Interviewer: The target is an ACT domain-containing protein from Acidobacteriota: MAVTKQLSIMLENRGGAFALLCSKFAEKAINILGLMVPDQTGVAPVRLVVSSHEAAKKTLDDLNLKFSEEDVLLVQLSDRPGALGKLTRKLADRDIDLKYAYGTILKGAGRATVVLAVSDIEGAEKIAR

The starting nanobody, numbered sequentially, is: QVQLVESGGGLVQAGGSLRLSCAASGSDFSALAMGWYRQAPGKERELVAAIIRGGGAVYADSVKGRFTISRDNAKNTVYLQMNSLKPEDTAVYYCNFLVNVDERGIGGWRFYWGKGTPVTVSS

Computed backbone of the complex, before any changes:
Amino acid sequence: MAVTKQLSIMLENRGGAFALLCSKFAEKAINILGLMVPDQTGVAPVRLVVSSHEAAKKTLDDLNLKFSEEDVLLVQLSDRPGALGKLTRKLADRDIDLKYAYGTILKGAGRATVVLAVSDIEGAEKIAR
Amino acid sequence: QVQLVESGGGLVQAGGSLRLSCAASGSDFSALAMGWYRQAPGKERELVAAIIRGGGAVYADSVKGRFTISRDNAKNTVYLQMNSLKPEDTAVYYCNFLVNVDERGIGGWRFYWGKGTPVTVSS
């Protein structure tokens, strides 16, 4: 579990724009550690946590894509039912707002990688351990 | 581990057609994005086309209208239909996949590359 940087990117051309971004990350060997793609492009951003944050920012600049940055938590959770619910309850008990969470469950691994955006990153880091 | 194998390359005359395919083997996985790149001698590797799981695709300007990318999610295979081939399409063609994997306890999306398949378009 670690505090890391997230990129939020407003994409105008749904699948095409996202496919292009993925292709540019491939060219630069930038891996995606966390990914959220919204149902409505142009209304909500695509959210990314990547292996090379500065290289990703340069890539976005080269593509003339506007983005914002935010500190988030990258957390490994058991993929058992209720694992995320237990963590979010601990946050709520300490008056830490969960702005959003997203992640993936890897088949066969027994774990999920989850990105958490919270109101108190330092307080949440201590709990998510 | 994911291994990608390209096929369908070869020698073709200008104006001809080829169909490239790239199949993934290894662990059970699902690819979010698949793509084709090419590298001509003395040049940098460049994007040809890419496609995401939902079907959205992008093409290099030099191949728009001539090349079509498609994917078969059940077979974890990407295709590139190349029509109206020109001598400037001569290159080694590489596929890549963006795959969700767990490596060394860290989950994430990783890009995997094929070894390449040569395409030569004679004038």

Designer: All structures and binding effects here are computed predictions, not measurements.

Interviewer: What is your verdict on the binder's glycine 56 to glutamine with phenylalanine 111 to methionine?

Designer: Unfavourable; predicted binding drops. Gly56 in CDR2 grazes the target, while Phe111 in CDR3 packs against the target's Cys22, Phe25 and Ala26. That helical patch may prefer a rigid ring, but the mutant has no reliable pose, and either replacement could be responsible.

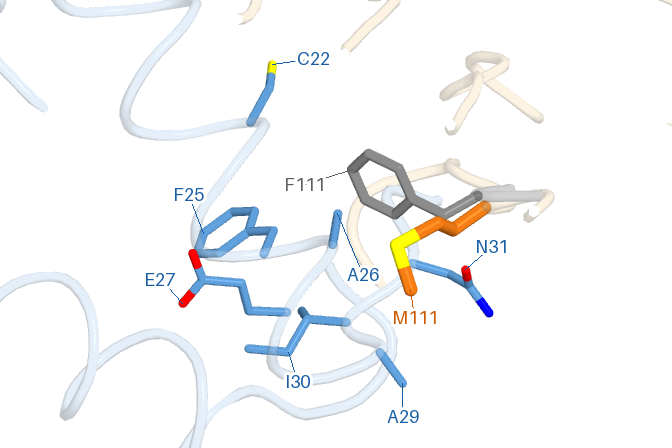
Phenylalanine 111 to methionine, overlaid on the earlier pose near target Cys22, Phe25 and Ala26, with the old side chain gray, the new orange and the target blue. Dashes in these pictures mark polar contacts in a single prediction; the text follows the consensus of the predictions, so the two can differ.

Interviewer: Does leucine 32 to valine with glycine 107 to aspartate gain or lose affinity?

Designer: It loses predicted affinity, and its placement is uncertain. Leu32 in CDR1 rests on the target's Phe18, which valine may struggle to reach. Aspartate also brings charge near the target's hydrophobic Leu33 and Leu106.

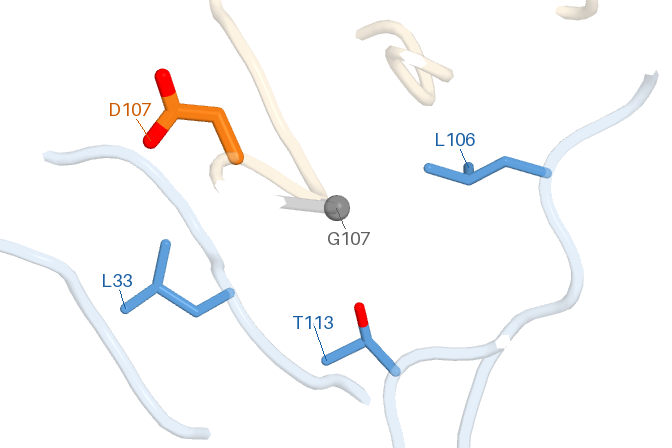
Glycine 107 to aspartate, overlaid on the earlier pose near target Leu33, Leu106 and Thr113.

Interviewer: True or false: leucine 32 to valine with isoleucine 106 to leucine favors binding.

Designer: False; it is predicted to disfavor binding. Ile106 in CDR3 only brushes the target's Gln76, so shortening Leu32 is the likelier cause, though no dependable pose confirms that.

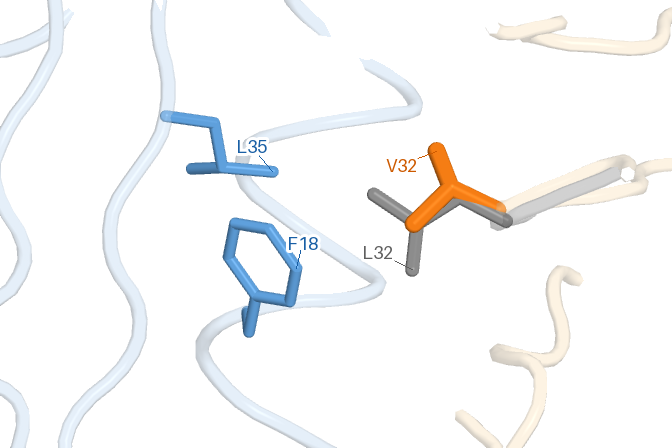
Leucine 32 to valine, overlaid on the earlier pose near target Phe18 and Leu35.

Interviewer: Is glycine 105 to glutamine with phenylalanine 111 to serine an improvement on the running best?

Designer: No, a predicted step backward, with no settled pose. Small, polar serine probably cannot cover the hydrophobic patch under Phe111. Glutamine could also constrain CDR3, where Gly105 skims the target's Gln76 and Arg111.

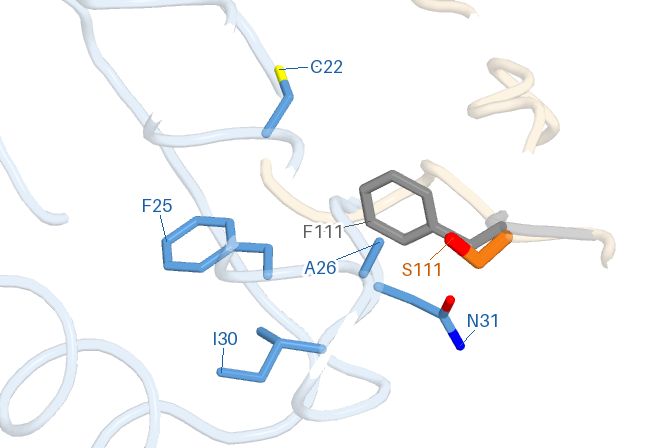
Phenylalanine 111 to serine, overlaid on the earlier pose near target Cys22, Phe25 and Ala26.

Interviewer: Tell me if leucine 32 to asparagine with isoleucine 106 to leucine compromises binding.

Designer: Yes, predicted binding suffers. Asparagine is roughly leucine's size but polar, plausibly a poor partner for the target's Phe18. The new contacts are unresolved, and the two effects cannot be separated.

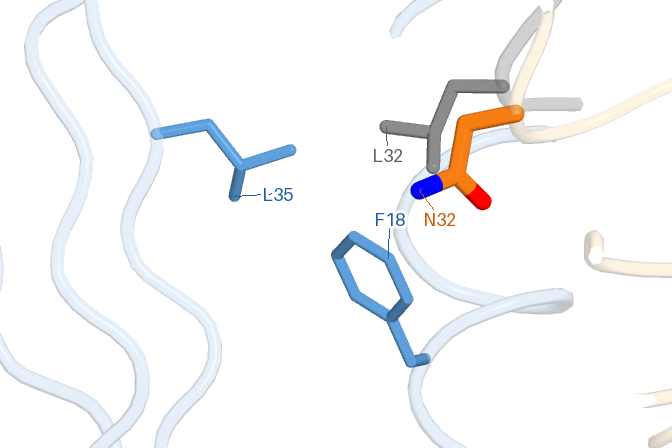
Leucine 32 to asparagine, near target Phe18 and Leu35.

Interviewer: Is the binder improved by isoleucine 52 to valine with tryptophan 109 to phenylalanine?

Designer: It appears so in the predictions, and this becomes the running best. Val52 in CDR2 gives up the target's Gly15 but keeps Phe18 and Ala19. Phe109 in CDR3 retains tryptophan's packing on the target's Ile32 and Leu35, and its backbone hydrogen bond to Ile32. Smaller hydrophobic groups may fit more comfortably, though this pair cannot show which matters.

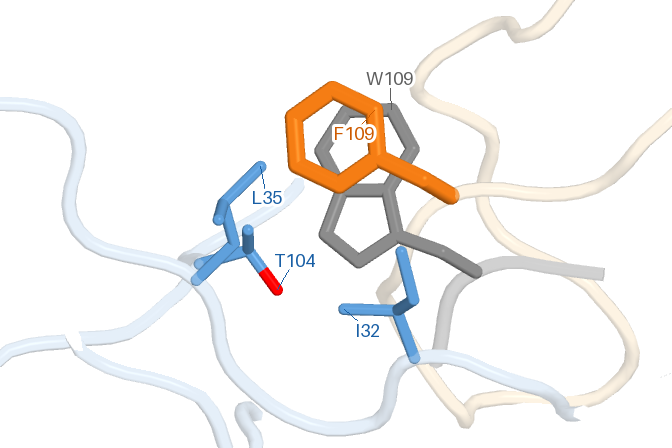
Tryptophan 109 to phenylalanine, near target Ile32, Leu35 and Thr104.

Interviewer: Your verdict on valine 58 to alanine?

Designer: Unfavourable; modelled binding falls and the pose becomes doubtful. Val58 in CDR2 packs against the target's Ala19 and Leu20. As this replacement comes alone, it suggests that a methyl group is too small there.

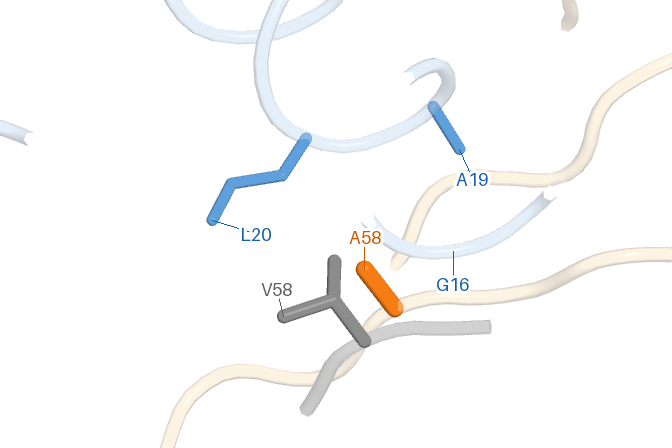
Valine 58 to alanine, near target Gly16, Ala19 and Leu20.

Interviewer: Does leucine 32 to alanine with isoleucine 106 to methionine gain or lose affinity?

Designer: It is expected to lose affinity. In the running best, Leu32 reaches both Phe18 and Leu35 on the target, which alanine is unlikely to manage. Methionine's role is unknown without a trustworthy pose.

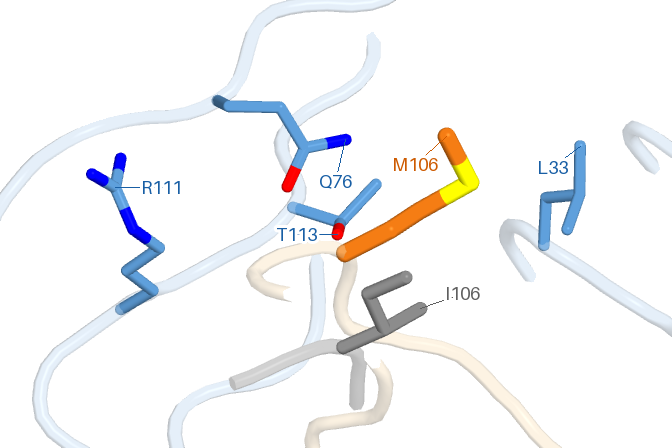
Isoleucine 106 to methionine, near target Leu33, Gln76, Arg111 and Thr113.

Interviewer: True or false: leucine 32 to valine with valine 58 to arginine favors binding.

Designer: False; predicted binding is far worse, with no convincing placement. Two hydrophobic contacts are probably disturbed together: Leu32 is shortened, and a long, charged side chain replaces the valine facing the target's Ala19 and Leu20.

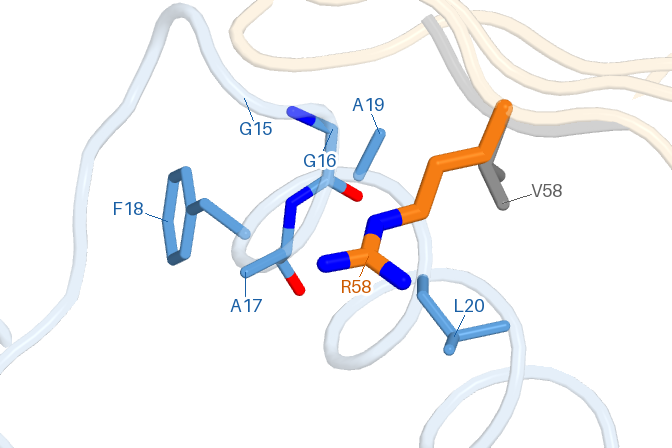
Valine 58 to arginine, overlaid on the earlier pose near target Gly16, Ala19 and Leu20.

Interviewer: Does aspartate 102 to glutamate with glycine 108 to glutamine improve on the running best?

Designer: No, they are predicted to be roughly equal, so neither CDR3 replacement is kept. Glu102 holds the target's Leu106 but loses Ala109. Gln108 packs on the target's Leu33, where glycine just skirted Ile32. Both may be neutral, or they may cancel.

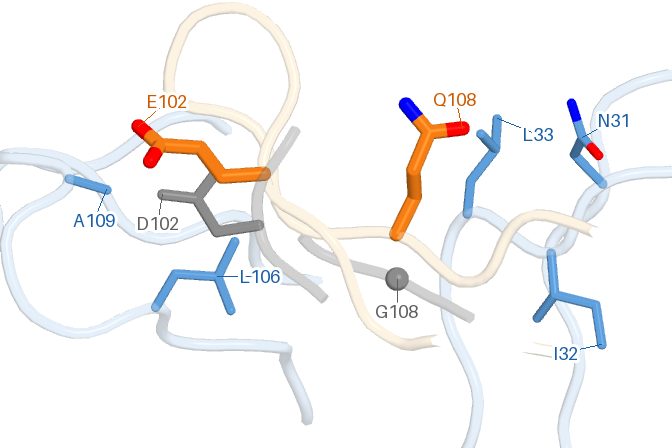
Aspartate 102 to glutamate and glycine 108 to glutamine, near target Ile32, Leu33, Leu106 and Ala109.

Interviewer: Does alanine 33 to glycine with valine 52 to isoleucine compromise binding?

Designer: Yes, severely in the model, leaving no credible pose. Glycine removes the methyl group resting on the target's Cys22 and may loosen CDR1, while isoleucine restores bulk beside the target's Phe18 and Ala19. Either could contribute.

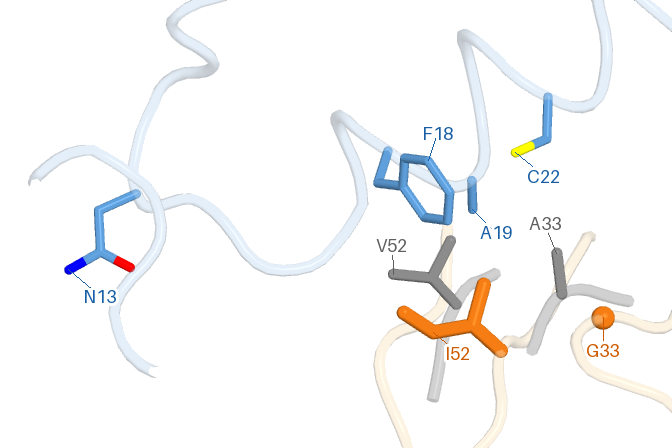
Alanine 33 to glycine and valine 52 to isoleucine, near target Phe18, Ala19 and Cys22.

Interviewer: Is the binder improved by aspartate 102 to glutamate alone?

Designer: It appears so; predicted binding rises, and Glu102 joins the running best. It again keeps the target's Leu106 and loses Ala109, but the binder's Asn100 gains a hydrogen bond to the backbone of the target's Ile105. The longer side chain may let the loop settle differently, and Gln108 seemingly offset the benefit earlier.

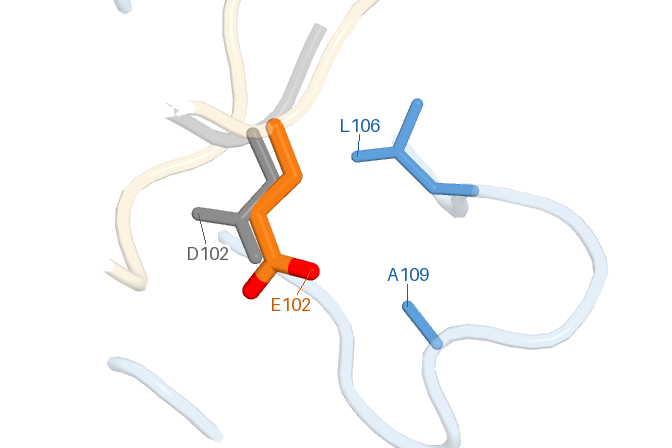
Aspartate 102 to glutamate, with the old binder overlaid on the new pose near target Leu106 and Ala109.

Interviewer: What verdict would you give isoleucine 106 to tyrosine?

Designer: Unfavourable; computed binding declines. Isoleucine lightly touches the target's Gln76 and Thr113. Tyrosine packs on both, plus Leu74 and Val75, and hydrogen-bonds to the Met1 backbone. Yet the binder's Asn100 loses its bond to Ile105, so accommodating the ring may shift CDR3 at a net cost.

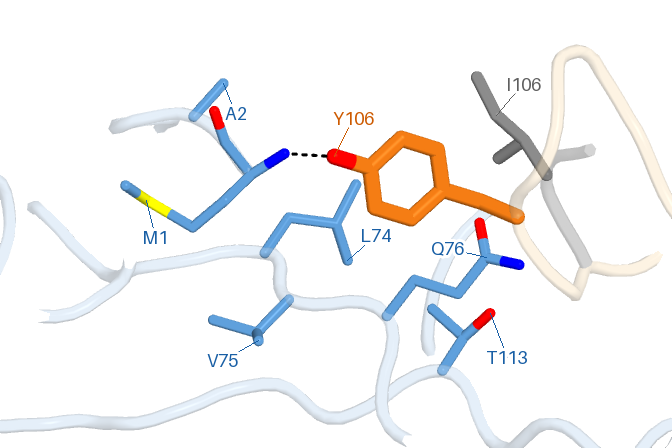
Isoleucine 106 to tyrosine, near target Met1, Leu74, Val75, Gln76 and Thr113.

Interviewer: Does valine 52 to isoleucine alone gain or lose affinity?

Designer: It loses predicted affinity. Isoleucine adds the target's Gly15 to Phe18 and Ala19, and the binder's Phe111 regains Cys22, so the contacts don't explain the loss. Still, this isolates a preference for valine, suggesting it contributed to the earlier gain alongside Phe109.

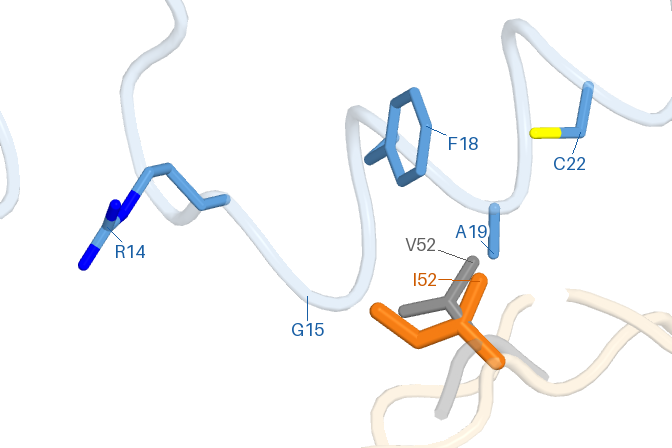
Valine 52 to isoleucine, near target Gly15, Phe18 and Ala19.

Interviewer: True or false: aspartate 28 to glycine with asparagine 100 to tyrosine favors binding.

Designer: False; the prediction worsens. Glycine removes CDR1's salt bridge to the target's Lys107. Tyr100 packs on the target's Thr104 and Leu106 but lacks asparagine's hydrogen bond to Ile105. Extra packing apparently fails to repay the lost polar contacts.

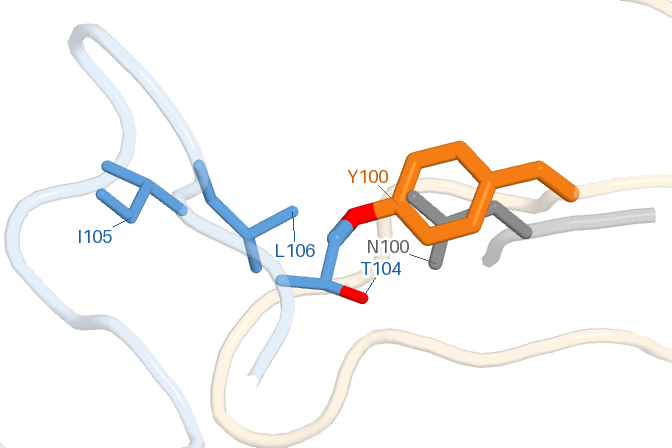
Asparagine 100 to tyrosine, near target Thr104, Ile105 and Leu106.

Interviewer: Is alanine 33 to phenylalanine with alanine 57 to threonine an improvement on the running best?

Designer: Yes, a predicted improvement, and both are carried forward. Phe33 extends alanine's contact with the target's Cys22 to Ser23, while position 57 in CDR2 still only grazes Gly16 and Ala19. Broader coverage of the helix is a plausible cause, but neither replacement is isolated.

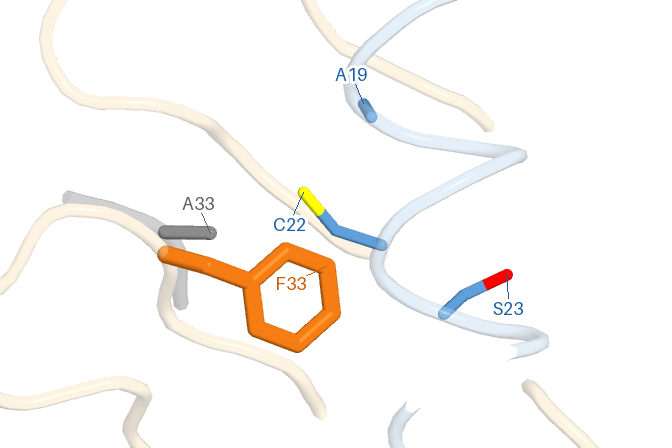
Alanine 33 to phenylalanine, near target Ala19, Cys22 and Ser23.

Interviewer: Tell me if aspartate 28 to threonine with glutamate 102 to tyrosine compromises binding.

Designer: No, predicted binding is about level, and the running best stands. Thr28 loses the salt bridge to the target's Lys107, while Tyr102 keeps the target's Leu106 and adds Ala109. Either the packing compensates or the bridge matters little.

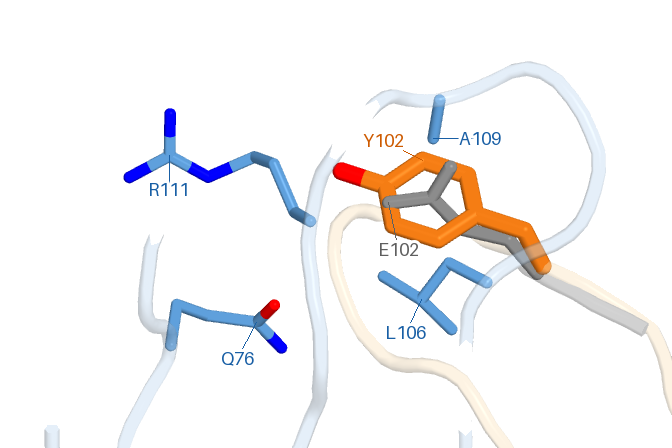
Glutamate 102 to tyrosine, near target Leu106 and Ala109.

Interviewer: Which design is best overall?

Designer: The one with Phe33, Val52, Thr57, Glu102 and Phe109. It is predicted to bind far better than the start, with moderate confidence in its interface: QVQLVESGGGLVQAGGSLRLSCAASGSDFSALFMGWYRQAPGKERELVAAIVRGGGTVYADSVKGRFTISRDNAKNTVYLQMNSLKPEDTAVYYCNFLVNVEERGIGGFRFYWGKGTPVTVSS

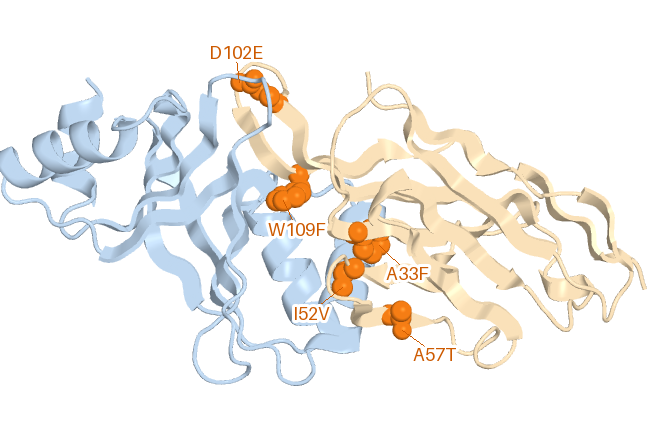
The final complex, with the target pale blue, the binder pale orange and the changed side chains as orange spheres.

Interviewer: What does this target want from a binder?

Designer: The predictions favor fitted hydrophobic side chains along the target's helix from Phe18 to Glu27. That means the binder's Leu32 against Phe18, Val52 against Phe18 and Ala19, Val58 against Ala19 and Leu20, and probably rings at 33 and 111. Framework residues Tyr37, Leu47 and Trp113 cover the same helix, though they are never varied.

In CDR3, they favor Phe109 packing and pairing its backbone with the target's Ile32, while the binder's Gly107 and Phe111 make backbone hydrogen bonds to Thr113 and Asn31. Asn100 and Glu102 rest on the target's Leu106, although Asn100's bond to Ile105 is absent from the final model. The Asp28 salt bridge may be replaceable.

They disfavor alanine at 58, isoleucine at 52 and tyrosine at 106. On the weaker evidence of paired replacements, avoid shrinking Leu32, giving up the Phe111 ring, glycine at 33 and arginine at 58. More contacts do not by themselves mean better predicted binding.